Swapping residues in a nanobody against a TIGR00725 family protein

The target was a TIGR00725 family protein from Betaproteobacteria: MPVGVIGPRVATEEQTRVAETIAHALARAGIAIVGGGKGGVMEAAARGAHRAGGVAIGLLPEDDAQRANRYLSVALPTGLGITRNSLIARSSLCLVAVGGGLGTLSEIALGLQWGKPVFAACDAPLVAGVETFASADVLLVRAARWLTMLA

The starting nanobody, numbered sequentially along its chain: QVQLVESGGGSVQAGGSLRLSCAASGTFSSFLVVGWFRQAPGKEREGVAALIIFIDFPYYADSVKGRFTVSLDNAKNTVYLQMNSLKPEDTALYYCAATSRSVVSIFRPGDYDYWGQGTQVTVSA

Here is the predicted structure of the unmutated complex.
Amino acid sequence: MPVGVIGPRVATEEQTRVAETIAHALARAGIAIVGGGKGGVMEAAARGAHRAGGVAIGLLPEDDAQRANRYLSVALPTGLGITRNSLIARSSLCLVAVGGGLGTLSEIALGLQWGKPVFAACDAPLVAGVETFASADVLLVRAARWLTMLA
Amino acid sequence: QVQLVESGGGSVQAGGSLRLSCAASGTFSSFLVVGWFRQAPGKEREGVAALIIFIDFPYYADSVKGRFTVSLDNAKNTVYLQMNSLKPEDTALYYCAATSRSVVSIFRPGDYDYWGQGTQVTVSA
Repeated sequence: MPVGVIGPRVATEEQTRVAETIAHALARAGIAIVGGGKGGVMEAAARGAHRAGGVAIGLLPEDDAQRANRYLSVALPTGLGITRNSLIARSSLCLVAVGGGLGTLSEIALGLQWGKPVFAACDAPLVAGVETFASADVLLVRAARWLTMLA
Repeated sequence: QVQLVESGGGSVQAGGSLRLSCAASGTFSSFLVVGWFRQAPGKEREGVAALIIFIDFPYYADSVKGRFTVSLDNAKNTVYLQMNSLKPEDTALYYCAATSRSVVSIFRPGDYDYWGQGTQVTVSA
């Protein structure tokens, strides 16, 4: 199962850098990345996975892939609009949230409801059960520890 | 108790290369992170490179990025620090460190439970 990297469609430079770093590290280890396939954090995560030679999956809200970012390996139009956020959370092994607003919050809430870990950075929405980190490296160490417990 | 032993230090001229090795009495796959730290005389111990073991992901201090490479050879149970394009400011005692716990910072010495005795690297102008 992929790791979901979630965050805003319009990202700050820090959010972009952190999302790209995290997705790159995971994809380099052979872990596929899933996200919304659009701009901002979604694009940065796809770019990170692409640069690692890994897999980036985009679940797009539209009926076609015309607005997909250029770094996706797989672009899947869902036609579900906003509600495609539930598919991102459902299909993810765990979630990495980098910044974000209400769309990111919806994915966080569903992830927690379904018993999936949520690791957050860069002022992602605060919800009980989310683990928040100051930097990409610390988040990656924590996520790696959790992933070893699955093996 | 896990023991870490560094080797491969020595003297070289600026622009040269050295490869440090860190051997462990237990397997490195049981750790979360292995780090390389260094301490020059009169300075605080600083992080140089680290490897997140499970995902084989390296992290580098800005001062060494592009010049140093950290890696793990699972078959030899040995972590390496390849140091290229060495500069006089790289002169220091180099330590291998490891932890099985999450960290507050990947280059924070206090987050590492196991330490080697260090190996000296001296880079002459």

Every structure and binding outcome described here was predicted by computation, and none was measured.

Trial 1. The starting design served as the reference. Binder Ile52 in CDR2, which lay against target Leu140 and Val141, was changed to Leu. Computed binding went down sharply, and the swap was dropped. The nanobody could no longer be placed reliably on the target. Since the two residues are isomers, the position of the branch probably mattered more than hydrophobicity alone.

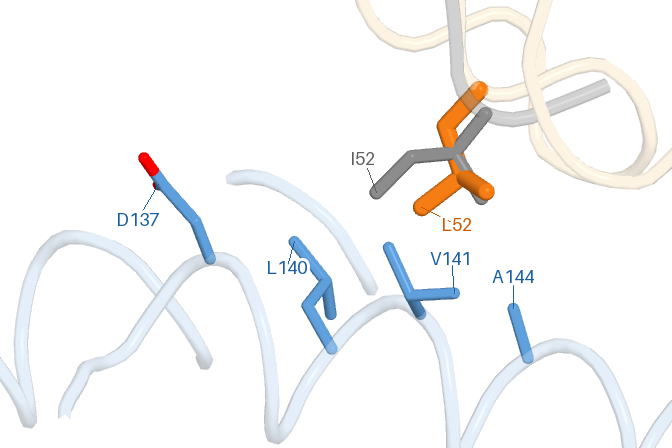
Ile52 to Leu near target Asp137, Leu140, Val141 and Ala144, with the old side chain gray, the new one orange and target residues blue. Each close-up shows one of several predicted models, with close polar atoms joined by dashes; the text goes by what most predictions agree on, which may be fewer bonds.

Trial 2. Binder Arg101 in CDR3, which only grazed target Val141, became Gly. Predicted binding was improved, making this the new reference. Gly101 just brushed target Arg145, while binder Val103 gained contact with target Val138. Removing a long, positively charged side chain near a target arginine may have let the loop settle closer.

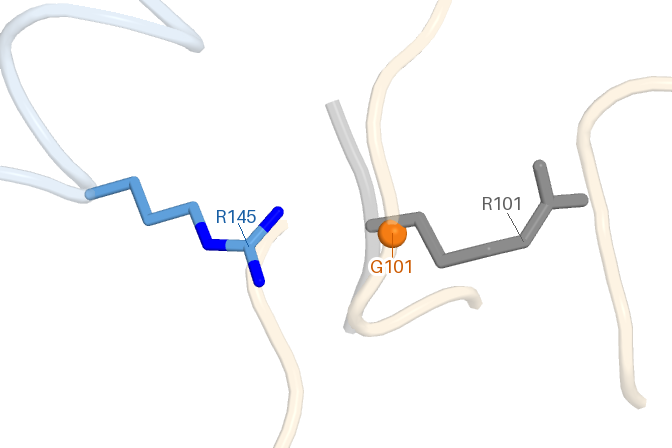
Arg101 to Gly, with target Arg145.

Trial 3. The swap was Ile106 to Val in CDR3, where the isoleucine rested on target Asp137 and hydrogen-bonded to it through the backbone. The variant ranked lower and was set aside. Val106 kept both interactions and binder Phe54 reached target Ala144, but binder Val103 lost target Val138. The extra carbon of Ile may have helped position the neighboring part of CDR3.

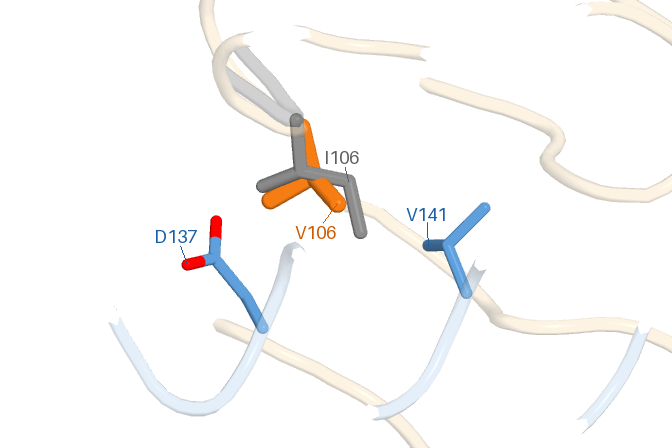
Ile106 to Val, beside target Asp137 and Val141.

Trial 4. Binder Tyr59 in CDR2 was changed to Phe. The tyrosine had lain against target Asp137 and Leu140 and made a hydrogen bond to the Asp137 backbone. The calculation favored the swap, and it joined the reference. Phe59 gave up the hydrogen bond but kept both neighbors and added target Thr21, while binder Phe57 lost Leu140. The ring apparently fitted better without its hydroxyl, a group that is costly to strip of water.

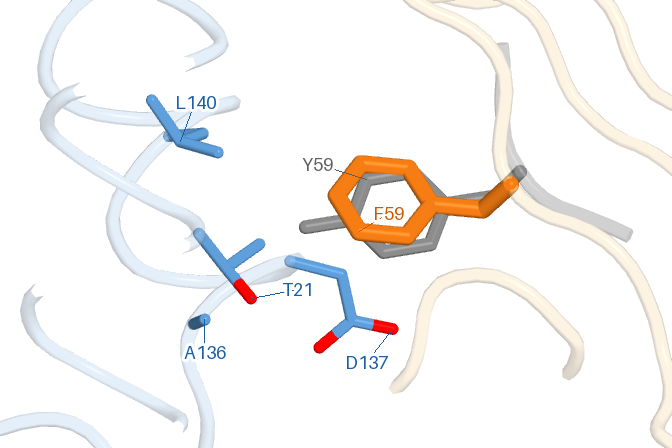
Tyr59 to Phe, among target Thr21, Ala136, Asp137 and Leu140.

Trial 5. Binder Gly101, at the fringe of target Arg145, became Asn. Predicted binding was essentially unchanged, so Gly stayed. Asn101 made only a glancing contact with target Val141. The position seemed to accept a modest neutral side chain, suggesting that glycine's special flexibility was not essential.

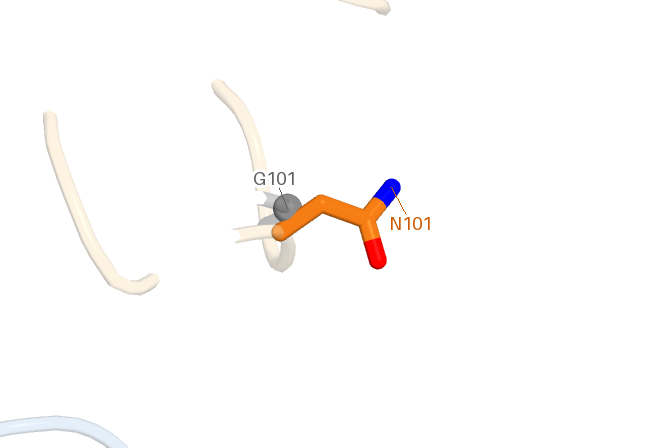
Gly101 to Asn, with no target residue close enough to be drawn.

Trial 6. Two swaps came together, Phe54 to Trp in CDR2 and Ser105 to Leu in CDR3. Phe54 had leaned on target Leu147 and Thr148, while Ser105 scarcely reached target Val138. The pair ranked far lower and was discarded. Trp54 retained only Thr148, Leu105 remained marginal, and binder Phe57 picked up target Thr21. The larger ring may have fitted poorly, though either swap could have been responsible.

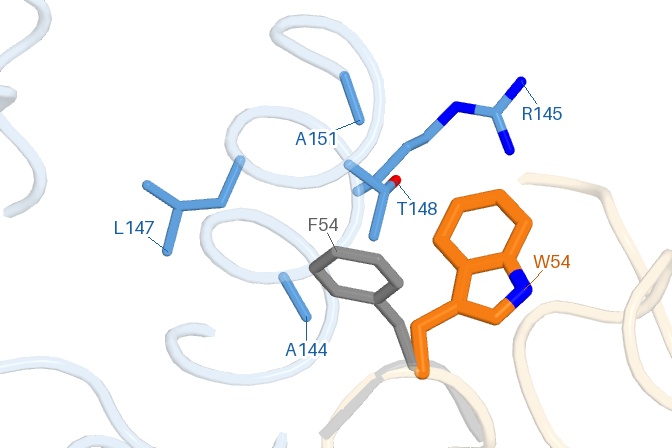
Phe54 to Trp, near target Ala144, Arg145, Leu147, Thr148 and Ala151.

Trial 7. Binder Pro58 in CDR2, in faint contact with target Arg28, was replaced by Ser. Computed binding went down, and Pro was retained. Ser58 had no consistent target contact, although binder Ile55 gained target Leu140 and binder Asp56 formed a salt bridge with Arg28. Those gains did not explain the decline. Proline restricts the backbone, so it may have been holding the loop in a useful shape.

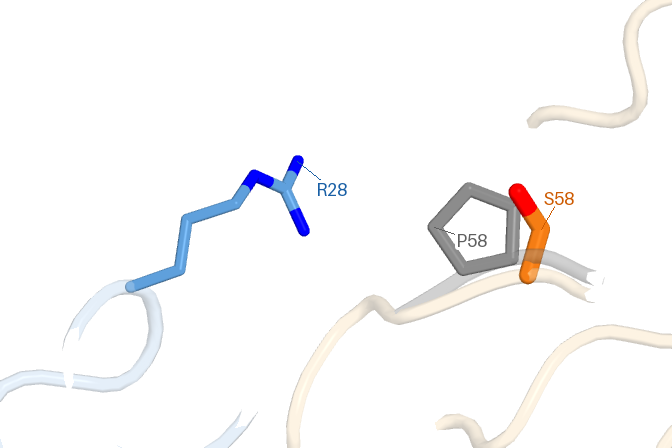
Pro58 to Ser, with target Arg28.

Trial 8. Binder Gly101, still just brushing target Arg145, was changed to Tyr. This was strongly disfavored by the calculation, and the reference stood. Tyr101 also only skimmed Arg145, so the contacts offered no explanation. With Gly and Asn both ranking above Arg and Tyr, the simplest inference was that bulk here disturbed CDR3.

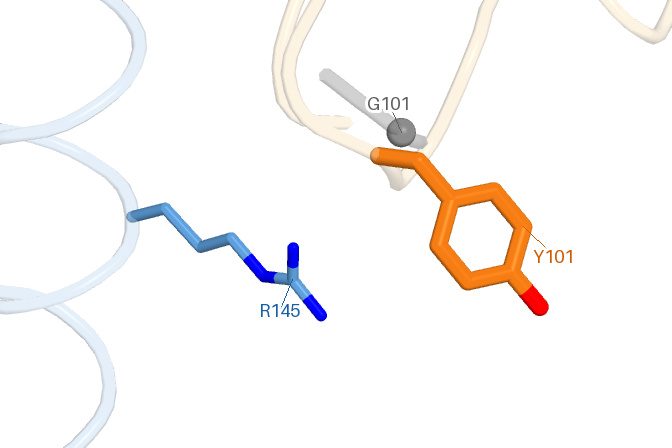
Gly101 to Tyr, with target Arg145.

Trial 9. Asp56 to Trp in CDR2 was combined with Ile106 to Gln in CDR3. Asp56 had made a backbone hydrogen bond to target Arg28, and Ile106 had rested on target Asp137. Predicted binding was greatly reduced, and neither swap was kept. No dependable binding arrangement emerged. Added bulk at 56 or lost hydrophobic packing at 106 could each have contributed.

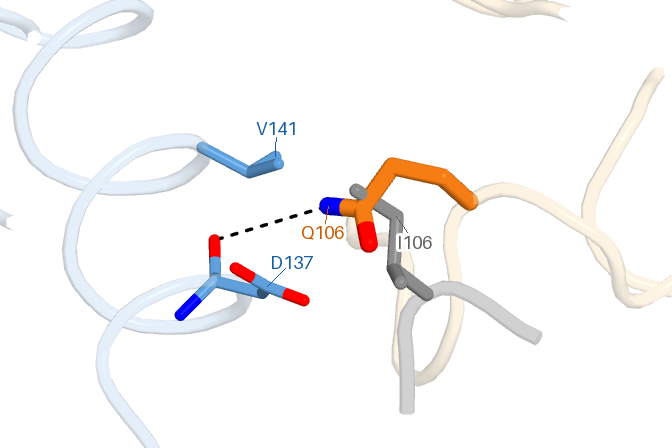
Ile106 to Gln, near target Asp137 and Val141.

Trial 10. The swaps were Leu32 to Ile in CDR1 and Phe54 to Pro in CDR2. Leu32 had lain against target Arg145, and Phe54 against target Leu147 and Thr148. Together they were predicted to strengthen binding greatly, and both entered the reference. Ile32 touched Val141 as well as Arg145, Pro54 sat on Ala144 and Thr148, and binder Ile55 gained target Leu140. A compact, stiffer CDR2 may have nestled closer to the helix, but the benefit could not be assigned to either swap alone.

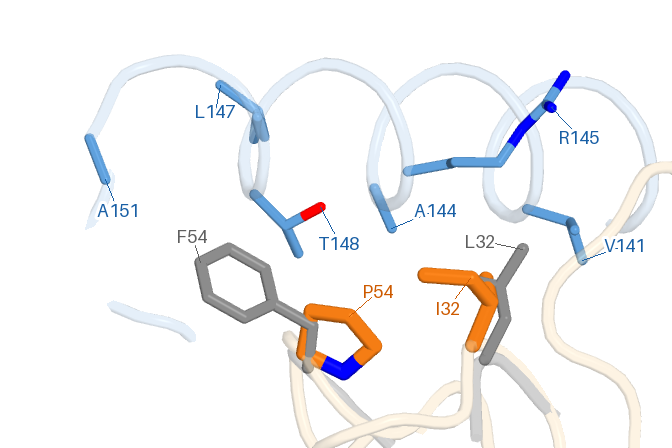
Phe54 to Pro and Leu32 to Ile, with target Val141, Ala144, Arg145, Leu147, Thr148 and Ala151.

Trial 11. Binder Phe57 in CDR2, whose ring covered target His24, Ala25 and Arg28, became Gly. The variant ranked far lower and was not carried forward. Its position on the target was left uncertain. Gly both removed a broad packing surface and loosened the backbone, probably depriving CDR2 of an anchor on this helix.

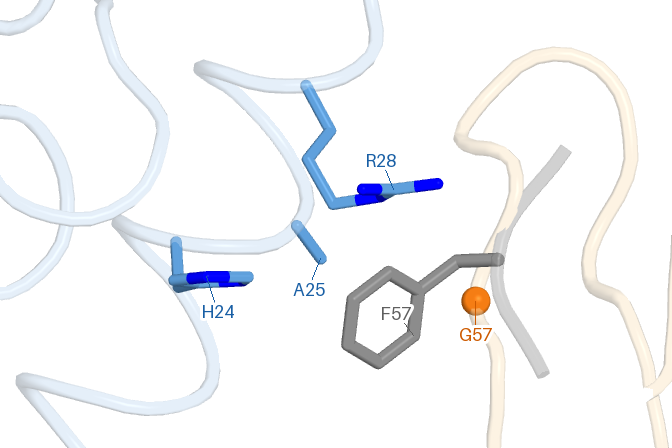
Phe57 to Gly, facing target His24, Ala25 and Arg28.

Trial 12. Binder Pro54, seated on target Ala144 and Thr148, was changed to Ile. Computed binding went down steeply, so Pro remained. Ile54 touched the same residues, but binder Ile55 lost target Leu140 and binder Phe59 lost target Thr21. These more distant losses suggested that proline helped shape the whole loop in a way that another hydrophobic residue did not reproduce.

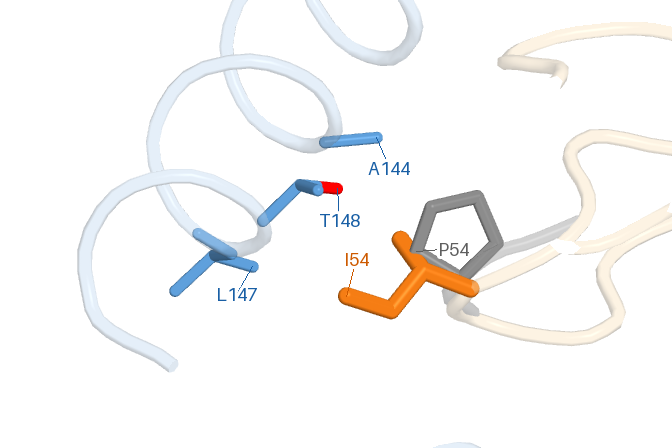
Pro54 to Ile, beside target Ala144, Leu147 and Thr148.

Trial 13. The swap was Ser105 to Tyr, at a binder position that only grazed target Val138. It was predicted to weaken binding and was dropped. Tyr105 merely skimmed Asp137 and Val138, while binder Ile106 regained its backbone hydrogen bond to Asp137. The contacts did not account for the loss, though the large ring evidently found no pocket to fill.

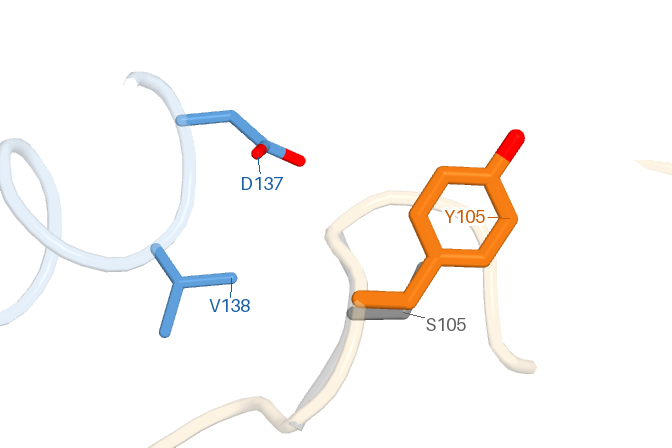
Ser105 to Tyr, near target Asp137 and Val138.

Trial 14. Pro54 to His was paired with Phe59 to Arg. Pro54 had contacted target Ala144 and Thr148, and Phe59 target Thr21, Asp137 and Leu140. The calculation strongly disfavored the pair, leaving the reference as it was. His54 kept only Thr148, and Arg59 formed a salt bridge with Asp137 but lost Thr21 and Leu140. Binder Phe57 shifted onto those residues and away from target His24. The charge pair apparently could not offset the disturbed packing, whichever swap caused it.

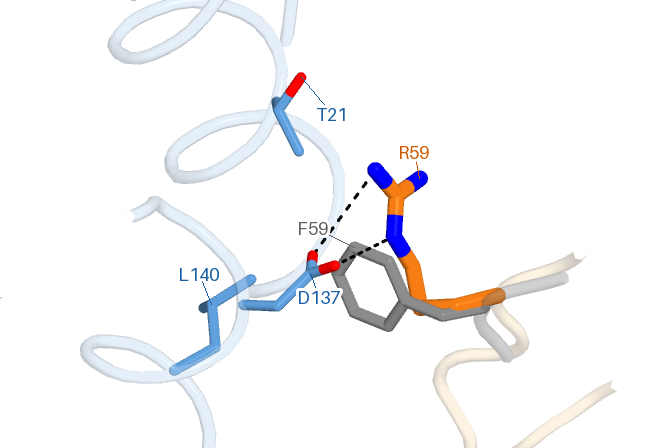
Phe59 to Arg, with target Thr21, Asp137 and Leu140.

Trial 15. Binder Asp56, which had a backbone hydrogen bond to target Arg28, became Asn. The variant ranked about level with the reference, and Asp was kept. Asn56 only brushed Arg28, without the hydrogen bond. Neither that bond nor the negative charge seemed to contribute much.

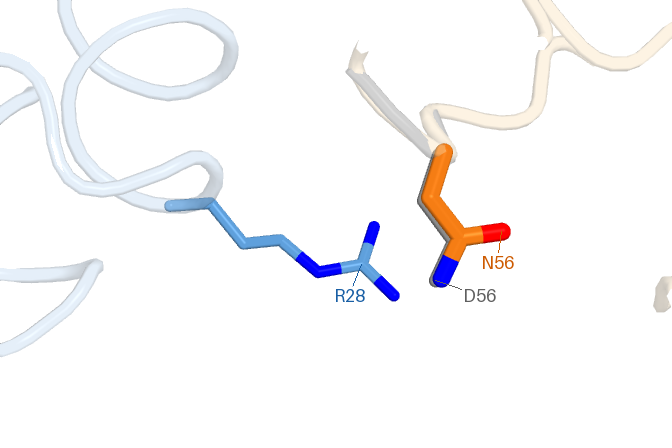
Asp56 to Asn, beside target Arg28.

Trial 16. The swaps were Ile52 to Tyr and Phe59 to Tyr. Ile52 had lain against target Leu140 and Val141, and Phe59 against target Thr21, Asp137 and Leu140. Predicted binding was sharply reduced, and both were discarded. The nanobody moved elsewhere, with Tyr52 against the target's Ile57, Leu59, Leu76 and Ser91 and hydrogen-bonded to Ser91. Tyr59 bonded to the backbone of target Pro77. Earlier designs had held the original site with Tyr59, so crowding at 52 was the likelier cause, though it was not isolated.

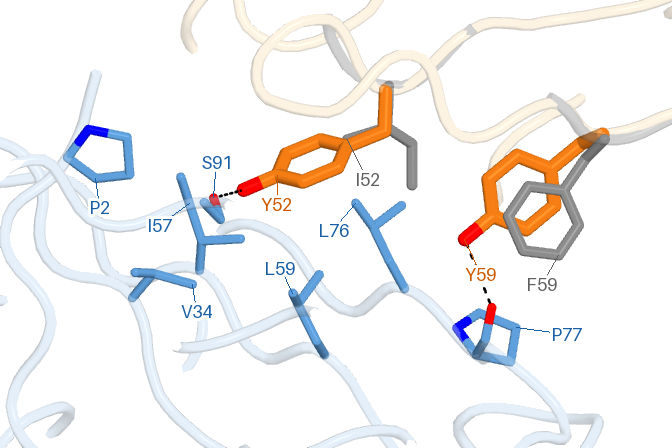
Ile52 to Tyr and Phe59 to Tyr, with the old binder laid onto the new pose, near target Pro2, Val34, Ile57, Leu59, Leu76, Pro77 and Ser91.

The best design was the one from trial 10, carrying Leu32 to Ile, Phe54 to Pro, Tyr59 to Phe and Arg101 to Gly. It ranked far higher than the start, with a confidently predicted interface.

Its sequence was: QVQLVESGGGSVQAGGSLRLSCAASGTFSSFIVVGWFRQAPGKEREGVAALIIPIDFPFYADSVKGRFTVSLDNAKNTVYLQMNSLKPEDTALYYCAATSGSVVSIFRPGDYDYWGQGTQVTVSA

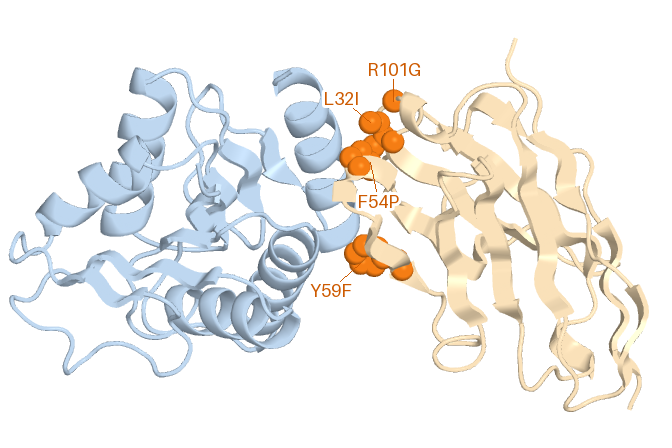
The whole final complex, with the target pale blue, the binder pale orange and the side chains that differ from the start as orange spheres.

The predictions favored closely fitted, mostly hydrophobic side chains across two helical stretches of the target, Thr21 to Ala29 and Asp137 to Thr148. CDR2 carried much of the interface. It did best with Ile52 on target Leu140 and Val141, a compact, rigid Pro54 on Ala144 and Thr148, and an aromatic Phe57 over His24, Ala25 and Arg28. Phe59, without a hydroxyl, spanned target Thr21, Asp137 and Leu140, while binder Pro58 probably supported the loop's shape.

Around that core, binder Ile32, Val33 and Val103 gathered on target Val141, and binder Ile106 suited target Asp137 better than Val did. Binder Ile55 reached target Ala29, Leu140 and Ala144, and binder Ser102 hydrogen-bonded to target Arg145, but neither these two nor Val33 and Val103 were varied. Small residues were preferred at the edge, with Gly or Asn at binder position 101 and Ser at 105, while 56 accepted Asp or Asn.

The predictions argued against bulk at 101 and 105, removing the ring at 57, and even conservative replacements for Ile52 or Ile106. They also gave no reason to trade hydrophobic fit or loop shape for a salt bridge or an extra hydrogen bond.